# Mutating a nanobody against the ribosomal silencing factor RsfS

A surface that mixes greasy side chains with carboxylates and exposed backbone poses a double problem: a binder must cover the nonpolar groups without leaving the polar ones stripped of water and unpaired. RsfS from Ichthyocystis presented such a site. All structures were models, and computation alone decided whether a mutation strengthened, weakened or maintained binding.

Target sequence: MDDLLHQLIINTLETHKAQDVVFLDTSSFSTIFDSMIVASVGNPRHVQALGRYLVEALRKDKYQIVGVEGEGDGNWILIDAGVTIIHIMLTEVREYYAIEELWNKSPGSSRK

Starting nanobody: EVQLVESGGGLVQAGGSLRLSCVASGIPLSYYWTAWYRQPPGNERDWVATILAFQTQYADSVKGRFTVSRDNAKNTLYLQMNSLEPEDTATYYCWDQKNDIWGQGTLVTVSS

The two are predicted to dock like this:
Amino acid sequence: MDDLLHQLIINTLETHKAQDVVFLDTSSFSTIFDSMIVASVGNPRHVQALGRYLVEALRKDKYQIVGVEGEGDGNWILIDAGVTIIHIMLTEVREYYAIEELWNKSPGSSRK
Amino acid sequence: EVQLVESGGGLVQAGGSLRLSCVASGIPLSYYWTAWYRQPPGNERDWVATILAFQTQYADSVKGRFTVSRDNAKNTLYLQMNSLEPEDTATYYCWDQKNDIWGQGTLVTVSS
């Protein structure tokens, strides 16, 4: 895993007042993603601002940004940084979808 | 409530094409790990393709012939299947990793 990338992401989120920052190791069941980082904030303008700060920080340090989803509405932003996916969510949206609760099983192995 | 509904299956001759659809409700597909699987008659489900954020992966047996895509406005996952072979005959399922939910499936029969 890329510890410098994760530190940059987590430090940026915390510096800009994200709450409940969670790191998830996804390398055991994904060949594209190694990790996922989830954070919440209290209002839509803060979601949008935090998305911009993180994109700027990634670009400044020359990290890949494959794509960004959800920039316009301030409910839920996804930043695809290649090996790491970042979710920035309103607190109530995060509670509703509970995205950090992942199945750790590979599809098709011992599935019914 | 999360639901996935596949459609677009049918009978097609070898060398032909079909496009499968999976309409999701209860989750915004753009933020989720989703995949296509297939179950040939009398066999286990086999992984076909995954879409994760802005990245895609394919099983070796379908690379170059199948394309997974997503229409976020319609909350719909697609599987474009070209150059179909009799071995592609199966019930095709879409799958949502986070909730471990499958659709009911759509049957594809490829005749020689």

Residues were numbered sequentially along each chain, without an antibody scheme. Each candidate was built on, and compared with, the working design, the best found up to then.

## I27W/A53I

The I27W/A53I candidate was far inferior by the score. Ile27 in CDR1 had lacked a stable contact, whereas Ala53 in CDR2 had rested against target Leu78 and Asp80. Isoleucine may have crowded that spot, but the complex could not be modelled reliably, so the cause remained uncertain.

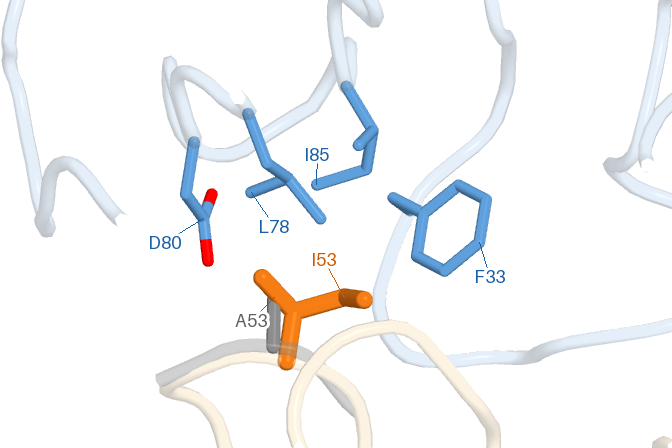
The A53I site, with the old side chain gray, the new one orange, and target Phe33, Leu78, Asp80 and Ile85 blue. Dashes in these pictures mark polar contacts in a single prediction; the text goes by what most predictions agree on, which may be fewer bonds.

## N99F/D100E

With N99F/D100E in CDR3, the nanobody was predicted to bind much more weakly. Asn99 had grazed target Trp103, and Phe99 found no lasting partner. Asp100 had touched that tryptophan and formed a salt bridge with target Arg111; the longer glutamate paired with target Lys105 instead. New contacts elsewhere with target Leu102 and Trp103 apparently did not compensate.

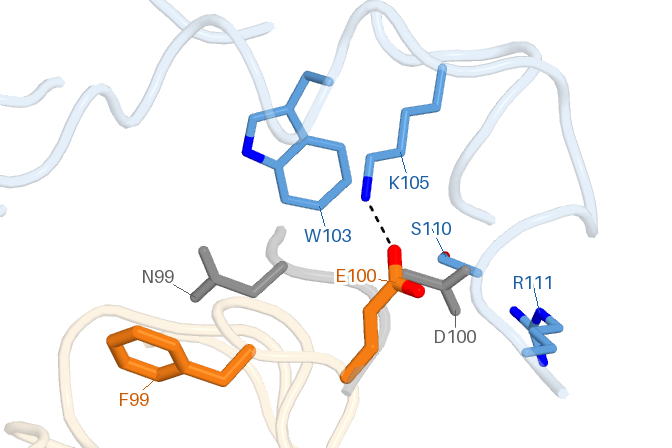
N99F/D100E beside target Trp103, Lys105, Ser110 and Arg111.

## P28E

P28E alone made the design far inferior by the score. Pro28 in CDR1 had lain against target Trp76 and Tyr97. A flexible, charged side chain probably suited these rings poorly, although no dependable model of the complex emerged to confirm this.

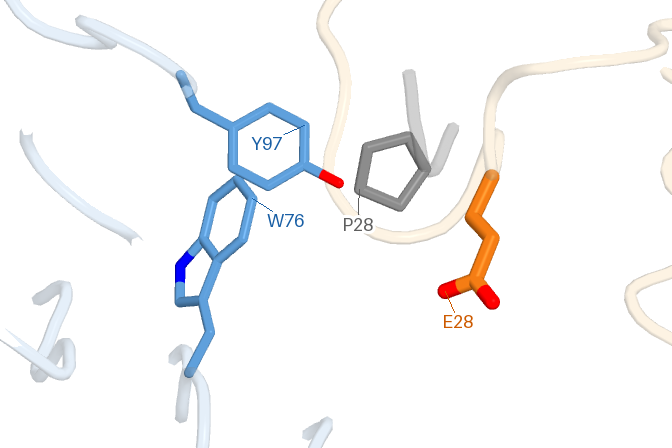
P28E with target Trp76 and Tyr97.

## Y32F/A53T

The Y32F/A53T candidate was predicted to bind more weakly. In CDR1, Phe32 kept the tyrosine's contacts with target Trp76 and Ile99 and added Tyr97 and Leu102. Thr53 retained alanine's partners, reached target Ile85 and hydrogen-bonded to target Asp80. These gains did not explain the decline.

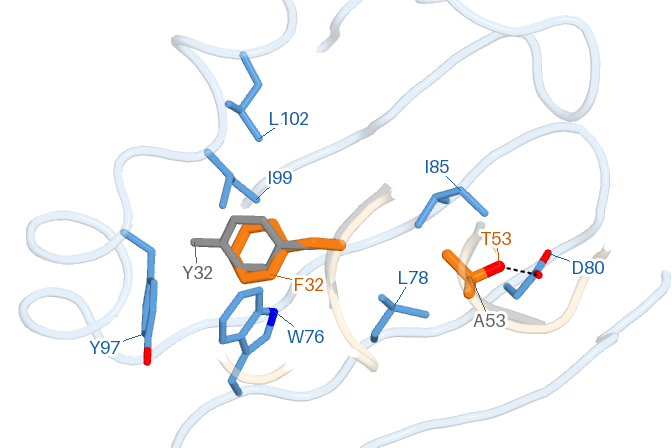
Y32F/A53T among target Trp76, Leu78, Asp80, Ile85, Tyr97, Ile99 and Leu102.

## F54H/K98F

Much weaker binding was predicted for F54H/K98F. Phe54 in CDR2 had covered the target strand from Gly67 to Glu69, while its backbone hydrogen-bonded to target Asp80. Histidine touched only target Val66 and Gly67 and lost that bond. In CDR3, Phe98 left the lysine's partners for target Leu102 and Trp103. Poorer coverage of the strand was a plausible cause, though not an isolated one.

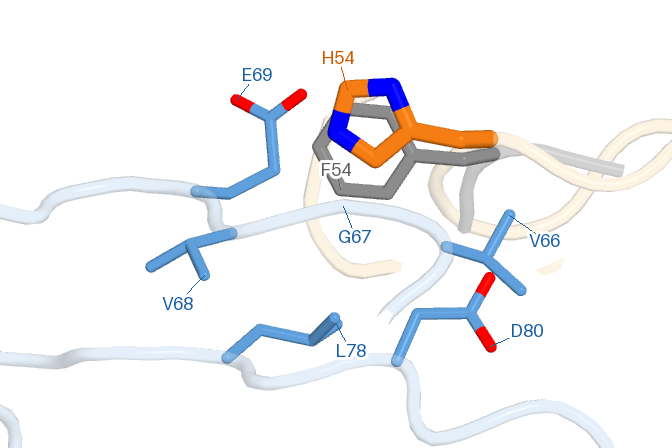
F54H alongside target Val66 to Glu69, Leu78 and Asp80.

## W33Y/K98F

The pair W33Y/K98F was superior by the score and became the working design. In CDR1, Trp33 had contacted target Phe29; the smaller tyrosine met Ser30 and Phe33 of the same target loop. Lys98 had hydrogen-bonded to the backbone of target Tyr97 and touched Ile99 and Glu101, whereas Phe98 settled among target Met36, Ile99 and Trp103. Binder Thr50 also gained target Ile32. Either a better loop fit or a better nonpolar match could have contributed.

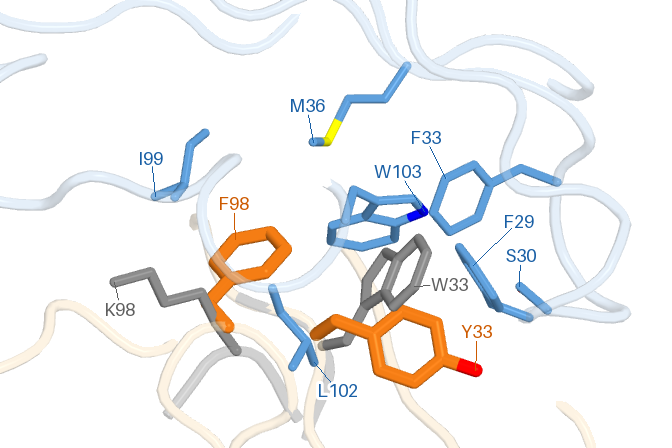
W33Y/K98F with target Phe29, Ser30, Phe33, Met36, Ile99 and Trp103.

## Y32F/Q57E

Y32F/Q57E proved inferior by the score. Phe32 stayed on target Trp76 but exchanged Ile99 for Tyr97 and Leu102. Glu57 in CDR2 preserved glutamine's hydrogen bond to target Thr31. The nanobody shifted, however, and its Pro28 left target Trp76 and Tyr97, which may have outweighed the contacts gained elsewhere.

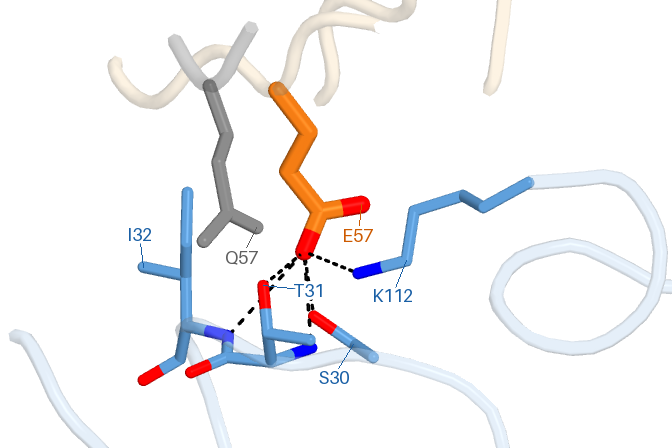
Q57E near target Ser30, Thr31, Ile32 and Lys112.

## F54H/Q57E

The candidate carrying F54H/Q57E was predicted to bind far more weakly. His54 remained on the strand and hydrogen-bonded to target Glu69, but lost target Asp80. Glu57 still bonded to target Thr31, while binder Phe98 traded target Met36 and Trp103 for Leu102. New polar links, including a salt bridge from binder Arg70 to target Glu69, seemed a poor exchange for these losses.

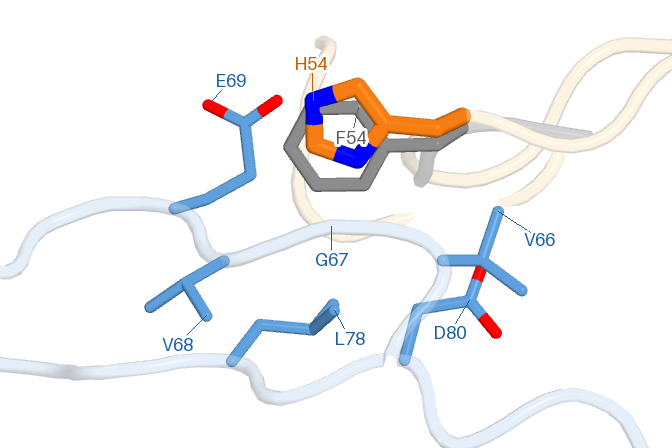
F54H and target Val66, Gly67, Val68, Glu69, Leu78 and Asp80.

## Y31F/F98S

By the score, Y31F/F98S was far inferior. Phe31 in CDR1 still lay against target Glu69, Trp76 and Leu78 and added Ile77, but without a hydroxyl it lost the hydrogen bond to the Trp76 backbone. Ser98 replaced nonpolar packing with a hydrogen bond to target Trp103. Either an unpaired backbone group or a polar residue in greasy surroundings could have been costly.

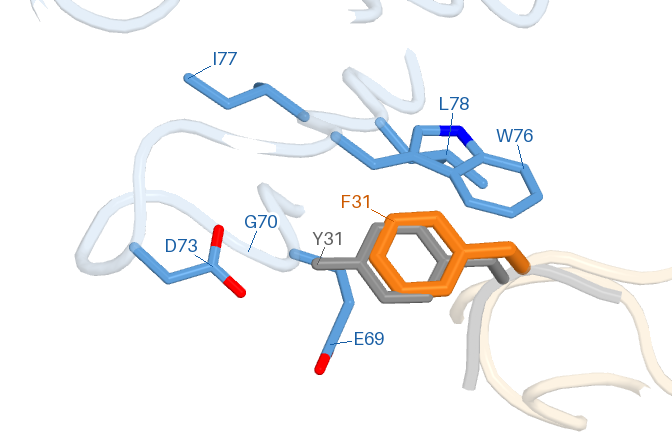
Y31F amid target Glu69, Trp76, Ile77 and Leu78.

## Y32L

The single mutation Y32L greatly weakened predicted binding. Tyr32 had spanned target Trp76 and Ile99, whereas leucine held no consistent contact. Hydrophobicity alone seemed insufficient, perhaps because the branched side chain lacked the ring's reach and flat face.

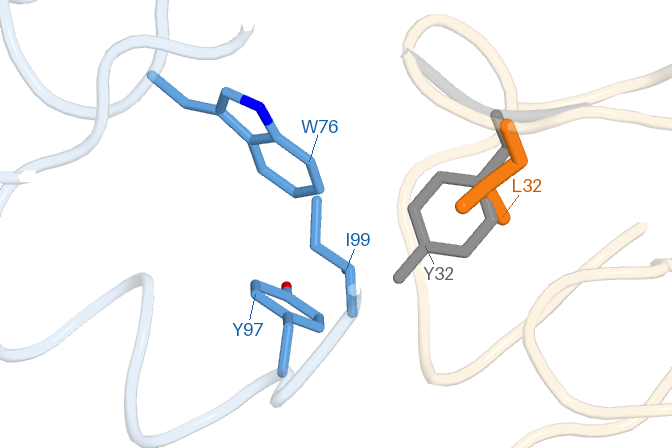
Y32L with target Trp76, Tyr97 and Ile99.

## Y32H/Q57E

Combining Y32H and Q57E gave a candidate far inferior by the score. Glu57 kept target Thr31 and Ile32, but His32 lost target Trp76 and Ile99, suggesting that a smaller, polar ring was inadequate. Binder Ser30 and Phe54 also lost their packing against target Glu69 and Asp80, respectively.

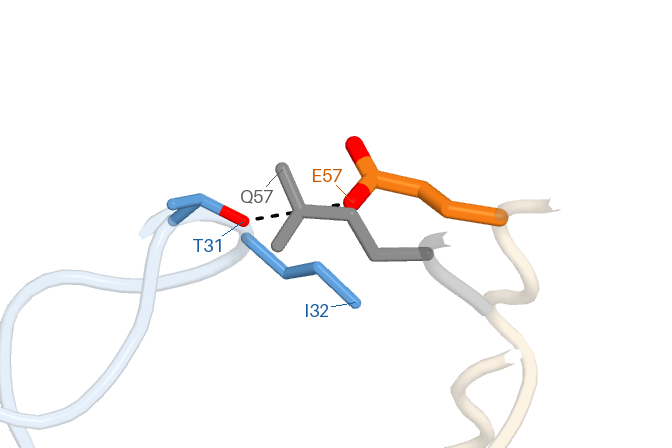
Q57E beside target Thr31 and Ile32.

## Y32F/L52V

The Y32F/L52V candidate was predicted to bind more tightly, and both mutations were carried forward. Phe32 held target Trp76 and Ile99 and added Tyr97. In CDR2, Leu52 had touched target Phe33 and Ile85; the shorter valine met target Ile32 and Phe33. Binder Tyr33 also reached target Trp103. Because Y32F had appeared in two inferior candidates, the benefit may have come from valine or from the combination.

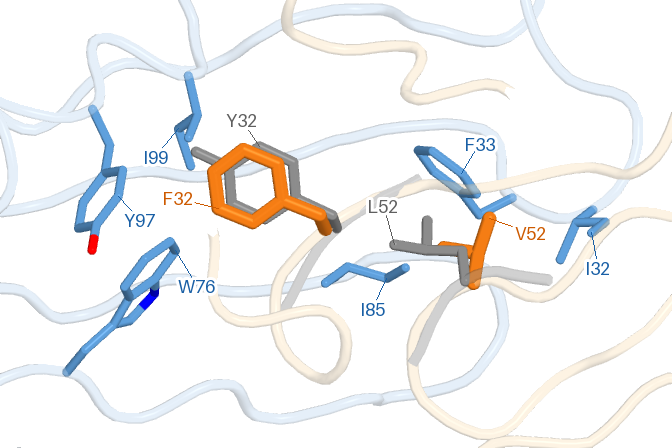
Y32F/L52V among target Ile32, Phe33, Trp76, Ile85, Tyr97 and Ile99.

## F98A

F98A left predicted binding essentially unchanged and was not adopted. Alanine gave up target Met36, Ile99 and Trp103 and touched only Leu102. The phenyl ring therefore seemed to contribute less than its contacts had suggested.

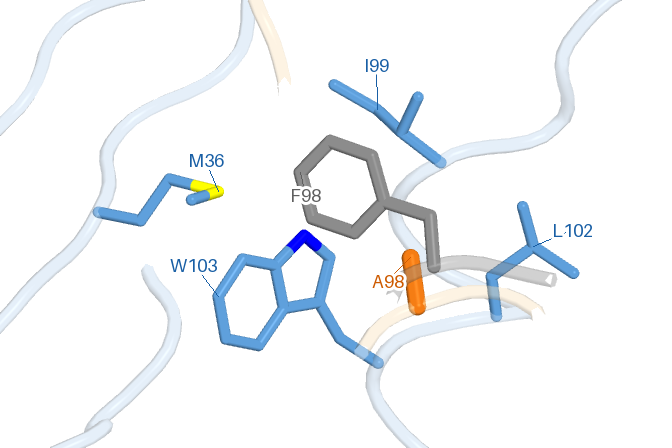
F98A with target Met36, Ile99, Leu102 and Trp103.

## F54H

On its own, F54H was far inferior by the score. The backbone hydrogen bond to target Asp80 survived, but packing along target Val66 to Glu69 shrank to Gly67 alone. This isolated the mutation's cost and suggested that the strand favored a broad, nonpolar ring, which can lie close over a glycine.

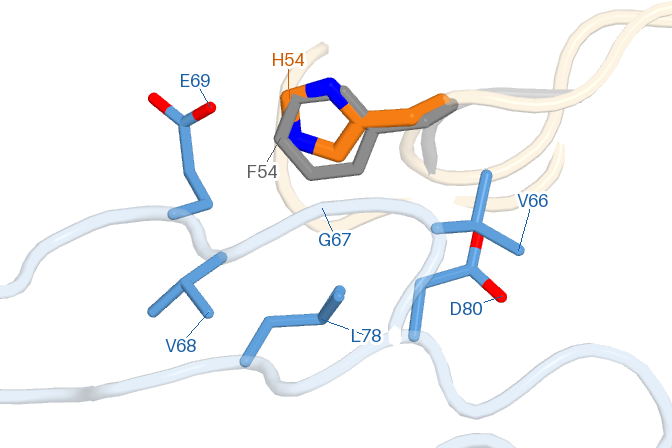
F54H next to target Val66 to Glu69, Leu78 and Asp80.

## Q57D/F98W

Q57D/F98W was about level by the score, so the working design stood. Asp57 preserved the hydrogen bond to target Thr31 and the contact with Ile32. Trp98 added target Leu102 to phenylalanine's partners, yet the extra bulk brought no evident benefit in this pairing.

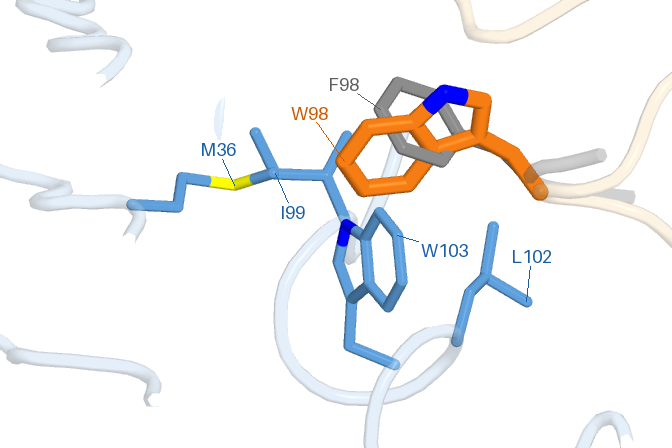
F98W among target Met36, Ile99, Leu102 and Trp103.

## Q97G

Tighter binding was predicted for Q97G, which joined the working design. Gln97 in CDR3 had leaned on target Trp103; glycine hydrogen-bonded to it through the binder's backbone. Removing the side chain may have let the loop settle. Binder Tyr33 also gained a hydrogen bond to target Ser30, framework Tyr37 bonded to the backbone of target Lys112, and binder Trp95 met target Arg111.

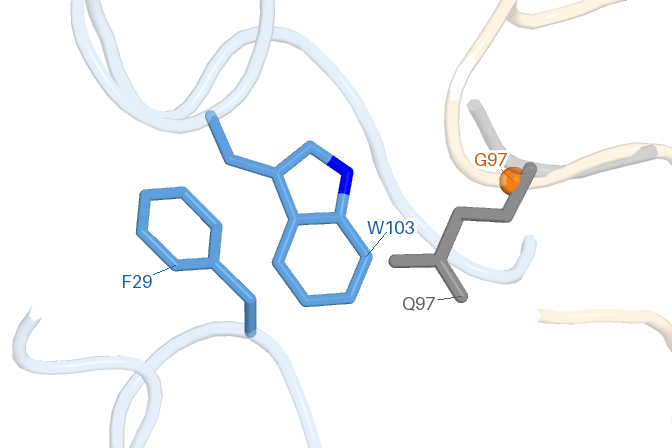
Q97G with target Phe29 and Trp103.

## Y32F/W33Y/L52V/Q97G/K98F

The best design overall carried these five mutations. It was far superior to the starting nanobody by the score, and its interface was modelled with confidence.

Final sequence: EVQLVESGGGLVQAGGSLRLSCVASGIPLSYFYTAWYRQPPGNERDWVATIVAFQTQYADSVKGRFTVSRDNAKNTLYLQMNSLEPEDTATYYCWDGFNDIWGQGTLVTVSS

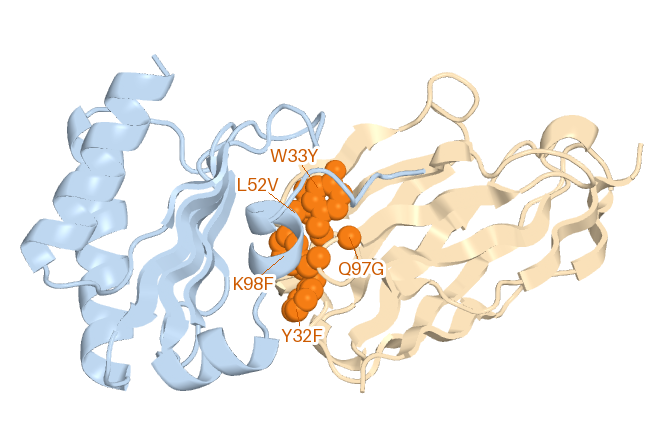
The final complex, with the target pale blue, the binder pale orange and the mutated side chains as orange spheres.

## What RsfS asked of a binder

The predictions favored an aromatic core with well-placed hydrogen bonds. Binder Pro28, Tyr31 and a six-membered ring at position 32 gathered around target Trp76, while binder Phe54 covered target Val66 to Glu69 and, with binder Gln55, bonded to target Asp80. Binder Tyr33 and Val52, each introduced with another mutation, suited the loop around target Phe33, and glycine was preferred to glutamine at binder position 97. Position 98 tolerated nonpolar side chains of very different sizes, and position 57 kept its hydrogen bond as either an amide or an acid.

The predictions disfavored glutamate at binder position 28, leucine at 32 and histidine at 54. Paired mutations also cautioned, less conclusively, against histidine at 32, enlarging Ala53, removing the Tyr31 hydroxyl and disturbing Asp100. Additional contacts alone were an unreliable guide to tighter predicted binding.